Mutating a nanobody against an OsmC family protein

The target was an OsmC family protein from Desulfovibrionaceae, possibly a single domain of it.

Target sequence: MNMTISYSRQGDVHTIETGGAALPKIVIDNTGVPENQRGGTAKQLLGSAAVFCYMSALLGSLDARGVKYENATATATLEVGPNDLGQGRVKKITIDAAVTLPGEDAPTFERVAKIMKQGCLITGSLHEGVEMAYNLHPEYKD

Starting nanobody: EVQLVESGGGLVQAGGSLRLSCVASGITFSEDDTAWYRQPPGNERDWVATIDDDYKYYADSVKGRFTVSRDNAKNTLYLQMNSLEPEDTATYYCWDFFNQIWGQGTLVTVSS

This is the structural model for those sequences.
């Protein structure tokens, strides 16, 4: 099953259409944003996907064990550094997740925590690496 | 080609039994986190049962009546439903937490 994400740009506004119901579009509007404050958006989106995927898996596993958690929060911290060729890369993403749950569910949480060591679909894909292909289709004007 | 396929649904009288199966293809069920959910007509999808290795968890509404199991050699998840009641009427789905994939569902109708 393939998912298609579409990008377009008009002026300083970038639009990404996801085709999803809950997040149909992402609008990145640099209109009026000073040049030295632009940038990092792709890393922000990567971190967003990682933290959302991880938390969805964690909370879903708790839900499917009858655990009534509250105050679910998380942060994703991205470390950027060069590879061997001096190119910038996201080298590490650390997710810190916190939930509040009944003390009686501690043994169940320990099982969930053990399962979560393998992460989720997105973080697992990043850990294994993803094959990339690039196709350029220029159109030349007179 | 990556999919979960449920089967075993049908029409059954109250007090009866059914065994649902969910077969994974294109992936292996996660060893530690697979579950059954159900969606009653016109309602939201509700959790039913989870199996994690040898640990089994059940929603209060089905505890004592339903049993979840897995056959790893057949890449198949099962739900044995006994003492069925009309309120068990729903489309039953399997879910694999690691792969984040749903099956298409199998309809169970319990007549009074």
């Amino acid at each position: 099953m393939n998912m298609t994400i579409s990008y377009s740009r008009q002026g300083d506004v970038h639009t990404i259409e996801t085709g999803g119901a809950a997040l149909p579009k992402i609008v990145i509007d640099n209109t009026g944003v000073p040049e030295n404050q632009r940038g990092g958006t792709a890393k922000q989106l990567l971190g967003s996907a990682a933290v959302f995927c991880y938390m969805s898996a964690l909370l879903g596993s708790l839900d499917a064990r009858g655990v009534k958690y509250e105050n679910a929060t998380a942060t994703a911290t991205l470390e950027v550094g060069p590879n061997d060729l001096g190119q910038g890369r996201v080298k590490k993403i650390t997710i810190d997740a916190a939930v509040t749950l009944p003390g009686e569910d501690a043994p169940t949480f320990e099982r969930v925590a053990k399962i979560m060591k393998q992460g989720c679909l997105i973080t697992g894909s990043l850990h294994e690496g993803v094959e990339m292909a690039y196709n350029l289709h220029p159109e030349y004007k007179d | 080609e990556v999919q979960l396929v449920e089967s075993g649904g049908g029409l059954v009288q109250a007090g009866g039994s059914l065994r649902l199966s969910c077969v994974a293809s294109g992936i292996t069920f996660s060893e530690d986190d697979t579950a059954w959910y159900r969606q009653p007509p016109g309602n939201e999808r509700d959790w039913v049962a989870t199996i994690d290795d040898d640990y089994k968890y059940y929603a209060d509404s089905v505890k004592g009546r339903f049993t979840v199991s897995r056959d790893n050699a057949k890449n198949t998840l099962y739900l044995q439903m006994n003492s069925l009641e009309p309120e068990d009427t729903a489309t039953y789905y399997c879910w694999d937490f690691f792969n984040q994939i749903w099956g298409q569902g199998t309809l169970v109708t319990v007549s009074s």

The site was mostly helical, with target residues Cys53 to Arg65 forming one stretch and Arg111 to Gly124, which includes a short loop, forming another. Numbering runs sequentially along each chain and follows no antibody scheme. All structures and binding effects here, however plausible, were computed rather than measured. Every mutation was made in the nanobody, on the current lead, and judged against that lead.

1. D33G/D52T/Y57R changed CDR1 and CDR2. Asp33 had bonded to target Ser61 and Arg65, Asp52 had formed salt bridges with target Arg65 and Arg111, and Tyr57 had rested against target Arg65 and Thr108. The combination made for a far worse predicted binder, with no reliable pose. Removing acids and adding a positive charge beside the target's arginines was probably unfavorable.

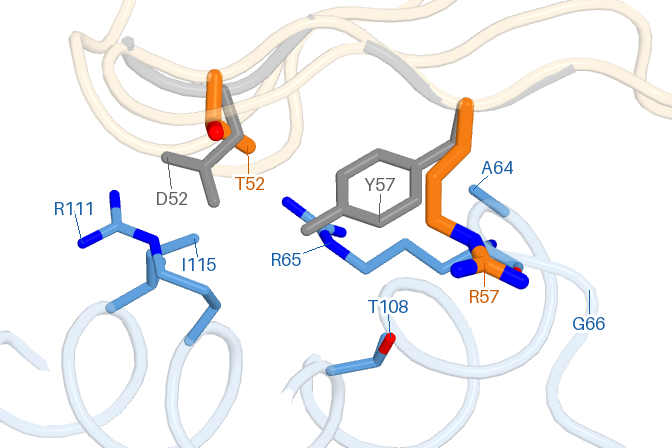
D52T and Y57R overlaid on the earlier pose near target Arg65, Thr108 and Arg111, with old side chains gray, new ones orange and target residues blue. Only one of the repeated predictions is pictured each time, with dashes for its possible hydrogen bonds; some don't hold up in repeat predictions, and the text doesn't count them.

2. D52S replaced only the CDR2 aspartate that bridged target Arg65 and Arg111 and touched Ile115. Predicted binding was far weaker, and the nanobody could not be placed with confidence. Serine can hydrogen-bond but has no charge, which suggested that this position needed an acid.

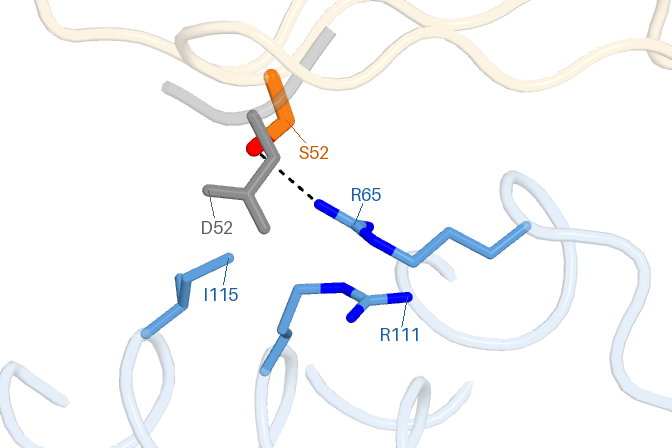
D52S with target Arg65, Arg111 and Ile115.

3. D32I/Y57Q/F97L touched every CDR. Asp32 had made a backbone hydrogen bond to target Arg65, Tyr57 had lain against that arginine, and Phe97 had covered target Gly60, Ser61 and Ala64. The mutations severely compromised predicted affinity. No dependable pose emerged, and the loss could not be assigned to any one change.

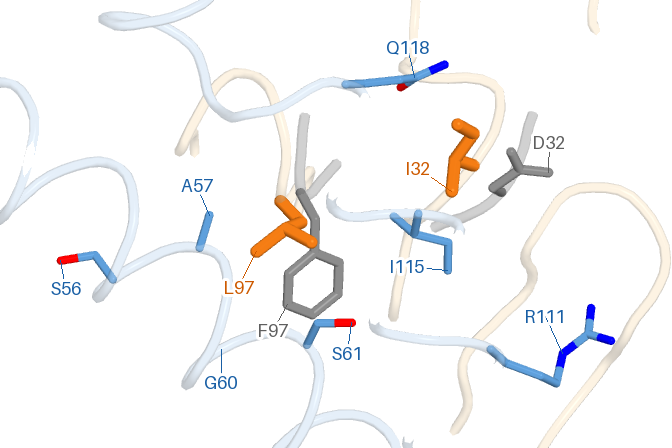
F97L and D32I with target Gly60, Ser61, Ile115 and Gln118.

4. D52E/D53S/F97R altered the acid bridging the target arginines, a neighbor that grazed target Arg111, and the CDR3 ring over target Gly60, Ser61 and Ala64. The effect on predicted binding was favorable, and this design became the current lead. Glu52 kept the salt bridges, Ser53 hydrogen-bonded to target Arg111, and Arg97 lay against target Ala57 and hydrogen-bonded to Ser61. Nanobody Tyr37, Trp95 and Phe98 gained contacts with target Asp63, Gly60 and Leu121, respectively, while Asp32 and Asp33 lost some of theirs. The new hydrogen bonds may have helped, but no mutation could be credited individually.

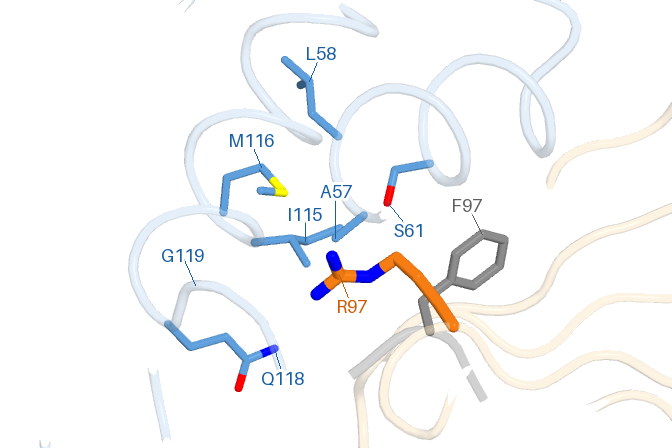
F97R with target Ala57, Ser61, Ile115 and Met116.

5. D32H/Q100T replaced two marginal residues: Asp32 in CDR1 had brushed target Ile115 and Gln118, and Gln100 in CDR3 had brushed target Cys53, Ser56 and Ala57. The variant's modelled grip on the target loosened. Neither new residue held a lasting contact, so even those light touches, or the loop shapes behind them, may have mattered.

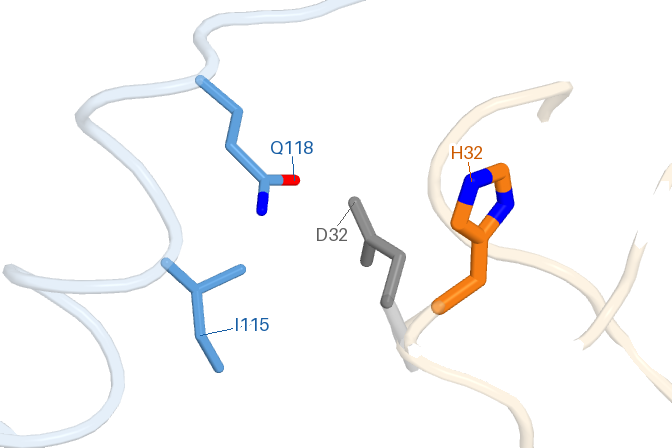
D32H with target Ile115 and Gln118.

6. D33N/Y57R changed the aspartate that bonded to target Ser61 and Arg65 and the tyrosine that lay against Arg65. Predicted binding was sharply reduced, leaving no credible pose. Asparagine keeps aspartate's shape without its charge, so both mutations made the surface facing target Arg65 more positive, a likely cause.

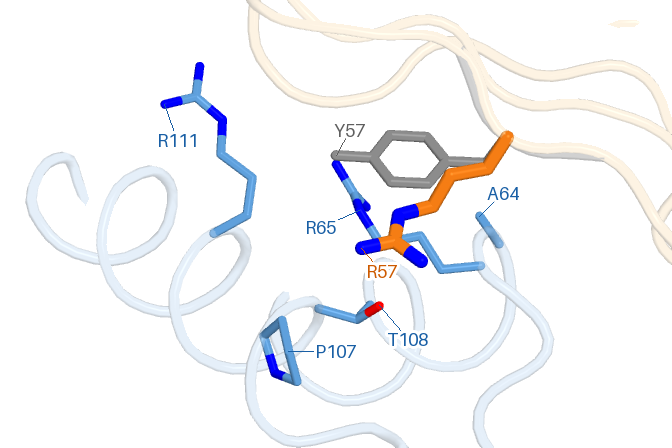
Y57R overlaid on the earlier pose near target Ala64, Arg65 and Arg111.

7. T50V/Y55W/W95L altered CDR2 and CDR3. Thr50 had hydrogen-bonded to the backbone of target Ala64, Tyr55 had leaned on target Arg111, and Trp95 had covered target Gly60. The set made for a worse predicted binder. Trp55 still met Arg111, but Val50 touched Ala64 without a hydroxyl to bond with, and Leu95 lost steady contact. Nanobody Tyr37 lost its bond to target Asp63, and Trp47 shifted its bond from Ala64 to Asp63. The missing hydroxyl and the smaller residue over Gly60 were both plausible causes.

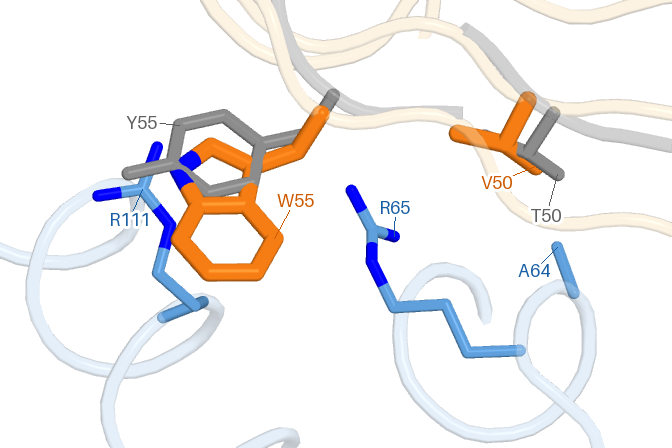
T50V and Y55W with target Ala64, Arg65 and Arg111.

8. S53W replaced the CDR2 serine that hydrogen-bonded to target Arg111. Computed binding was weaker. The tryptophan found no stable contact, so it apparently gave up a polar bond and returned nothing for its bulk.

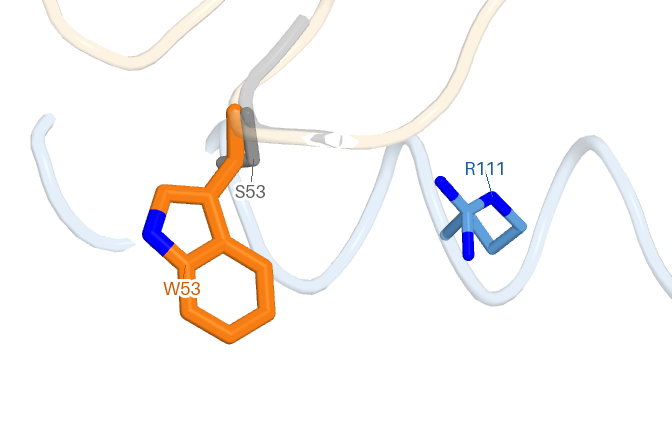
S53W with target Arg111.

9. S53E/Y57G changed that same serine and the tyrosine against target Arg65. The pair badly compromised predicted affinity, and the pose became uncertain. An acid near target Arg111 was chemically reasonable, and the starting design had carried one there, so suspicion fell more on the lost ring at position 57.

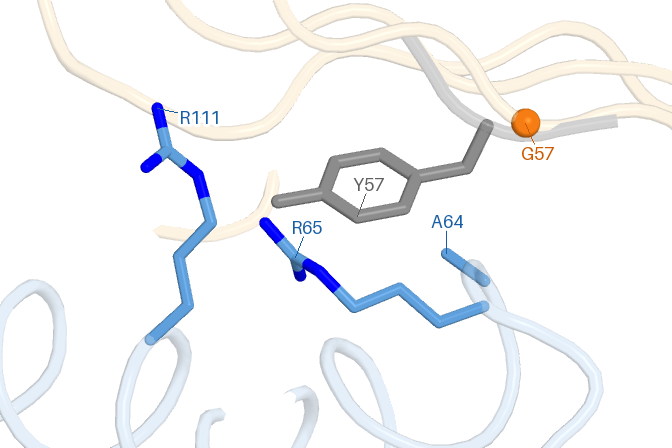
Y57G with target Ala64, Arg65 and Arg111.

10. T50S/R97Q altered the threonine bonded to the target Ala64 backbone and the arginine contacting target Ala57 and Ser61. The effect on predicted binding was about neutral, and the current lead stayed. Ser50 kept the backbone bond, while Gln97 bonded to Ser61 and the Ala57 backbone. Nanobody Glu52 lost its salt bridge to target Arg65, and Asp33 regained contact with target Ile115. A hydroxyl at 50 and a neutral polar residue at 97 seemed sufficient.

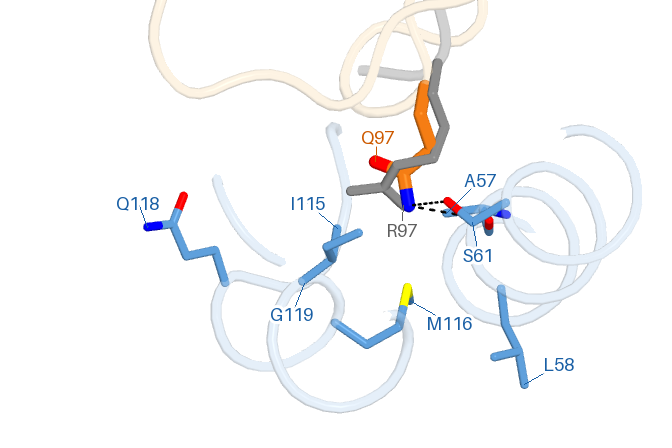
R97Q with target Ala57, Ser61 and Met116.

11. Y55R/F98Y changed the CDR2 tyrosine against target Arg111 and the CDR3 phenylalanine against target Cys120 and Leu121. The modelled grip tightened, and this design became the current lead. Tyr98 extended its contact to target Gly119, hydrogen-bonded to the Cys120 backbone, and paired backbone to backbone with Leu121. Arg55 stayed against target Arg111 despite their shared positive charge. Tyr98 looked the likelier source of the gain, though this design did not separate the two.

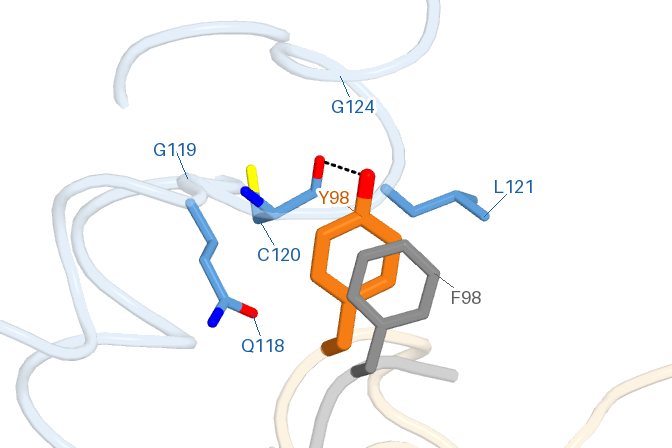
F98Y with target Gly119, Cys120 and Leu121.

12. R97N shortened the CDR3 residue that lay along target Ala57 and Ser61 and now bonded to the Gly119 backbone. Predicted binding was essentially unchanged, and the mutation was not kept. Asn97 bonded to the target Ala57 backbone and touched Gly60. Nanobody Gln100 gained a bond to the target Ser56 backbone, while Trp95 and Tyr98 lost some contacts. Position 97 apparently had several polar partners available and needed no positive charge.

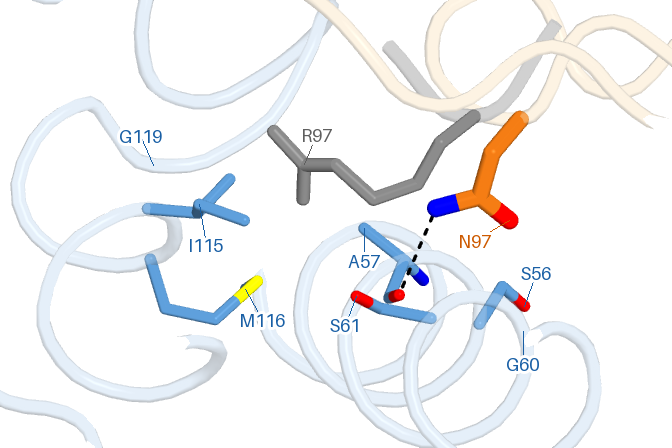
R97N with target Ala57, Gly60, Ser61 and Gly119.

13. Y57R, this time alone, replaced the CDR2 tyrosine lying against target Arg65. It made for a far worse predicted binder, with no trustworthy pose. This mutation could therefore have sufficed for the losses in designs 1 and 6. Charge repulsion may have contributed, but designs with glutamine or glycine here had also lost their pose, pointing to the ring's support of Arg65.

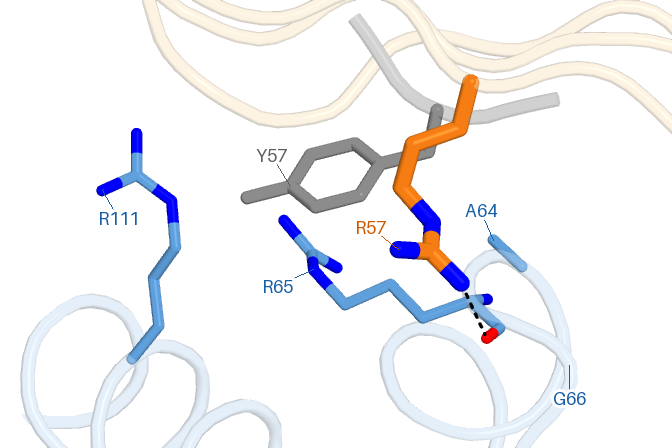
Y57R with target Ala64, Arg65, Gly66 and Arg111.

14. Y98V replaced the CDR3 tyrosine that lay along target Gly119 to Leu121 and bonded to their backbone. Predicted binding was weaker. Val98 only skimmed Leu121, and a regained bond from nanobody Arg97 to target Ser61 did not compensate. Valine presumably lacked both the reach and the polar tip for this loop.

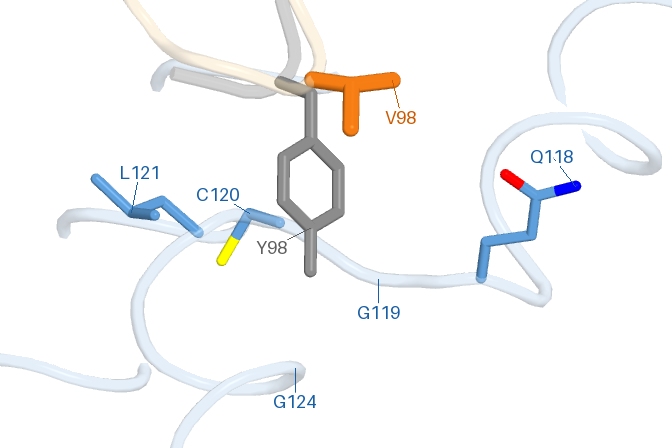
Y98V with target Gly119, Cys120 and Leu121.

15. E52D restored the original CDR2 residue in place of the glutamate that bridged target Arg65 and Arg111 and touched Ile115. The mutation boosted predicted affinity, and this design became the current lead. Asp52 kept those contacts. Elsewhere, nanobody Asp54 gained a salt bridge to target Arg111, Asp33 met target Ile115, and Glu31 made a backbone hydrogen bond to target Gln118. The shorter acid probably let CDR1 and CDR2 sit closer.

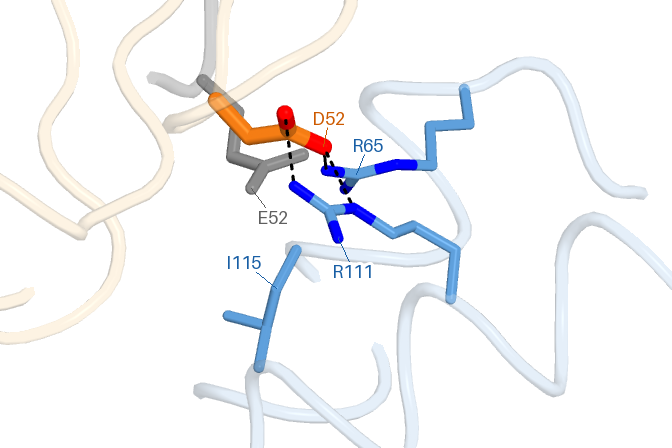
E52D with target Arg65, Arg111 and Ile115.

16. Y98L/Q100F changed the tyrosine on target Gly119 to Leu121 and the glutamine that touched target Ser56 and bonded to the Cys53 backbone. The effect on predicted binding was strongly detrimental. Phe100 touched target Cys53, Ser56, Ala57, Cys120 and Leu121, but Leu98 made only glancing contact with Leu121. The hydrogen bonds from both positions vanished, as did that of nanobody Glu31. Added nonpolar contact seemed a poor trade for them.

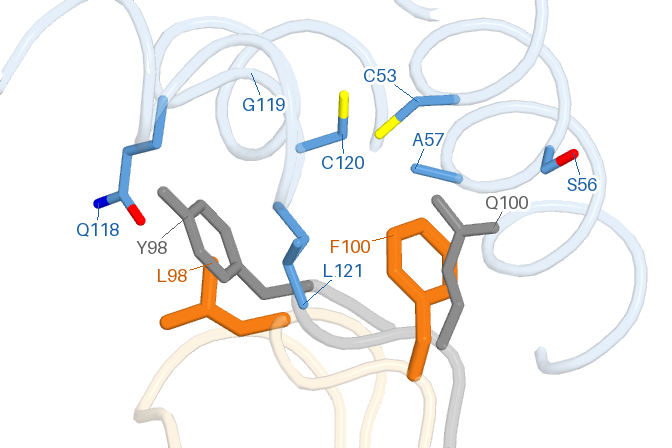
Q100F and Y98L with target Cys53, Ser56, Cys120 and Leu121.

17. Y98F removed only the hydroxyl from the tyrosine that lay along the target loop and bonded to the Cys120 backbone. The modelled grip loosened greatly. Phe98 kept the ring contacts and the backbone pairing with target Leu121 but lost the Cys120 bond. This implicated the hydroxyl and supported Tyr98 as the useful change in design 11. The contacts did not explain why the drop exceeded that for valine, which was made on an earlier lead.

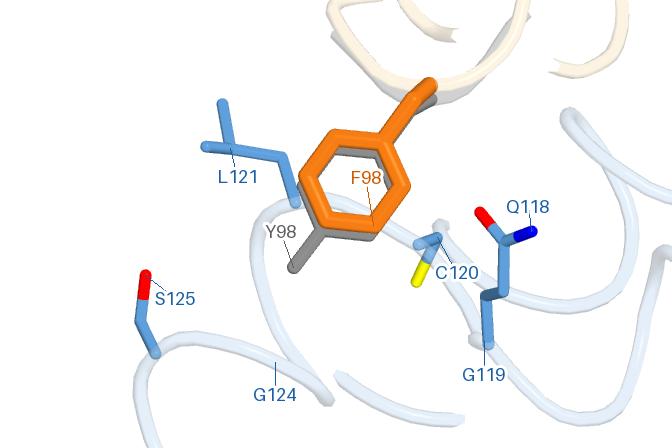
Y98F with target Gly119, Cys120 and Leu121.

The best overall was design 15, which carried D53S/Y55R/F97R/F98Y relative to the start. It was predicted to bind far better than the starting nanobody, with a confidently modelled interface.

Final nanobody: EVQLVESGGGLVQAGGSLRLSCVASGITFSEDDTAWYRQPPGNERDWVATIDSDRKYYADSVKGRFTVSRDNAKNTLYLQMNSLEPEDTATYYCWDRYNQIWGQGTLVTVSS

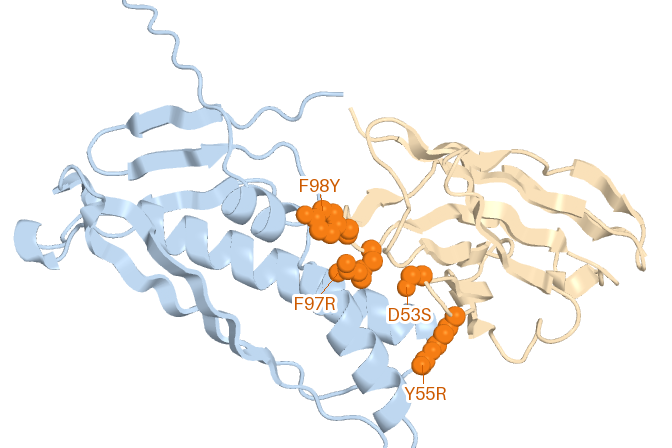
The final complex, with the target pale blue, the nanobody pale orange and side chains that differ from the start shown as orange spheres.

The predictions favored a binder that met target Arg65 and Arg111 with acids and an aromatic ring. Nanobody position 52 needed a negative charge, with aspartate preferred to glutamate, and position 57 needed its tyrosine against Arg65. Asp33 and Asp54 added salt bridges, though neither was tested alone, and serine suited position 53 better than tryptophan. At the target's Gly119 to Leu121 stretch, the predictions favored Tyr98, for both its ring and its hydroxyl.

Along the target helix from Cys53 to Ala64, the favored designs kept a hydroxyl at nanobody position 50, Trp95 over Gly60 and Gln100 near Cys53, though this evidence came from combined mutations. Framework Tyr37 and Trp47 also bonded there. Position 97 accepted arginine, glutamine or asparagine. The changes to avoid were neutralizing position 52, replacing Tyr57 or Tyr98, and trading hydrogen bonds for hydrophobic bulk.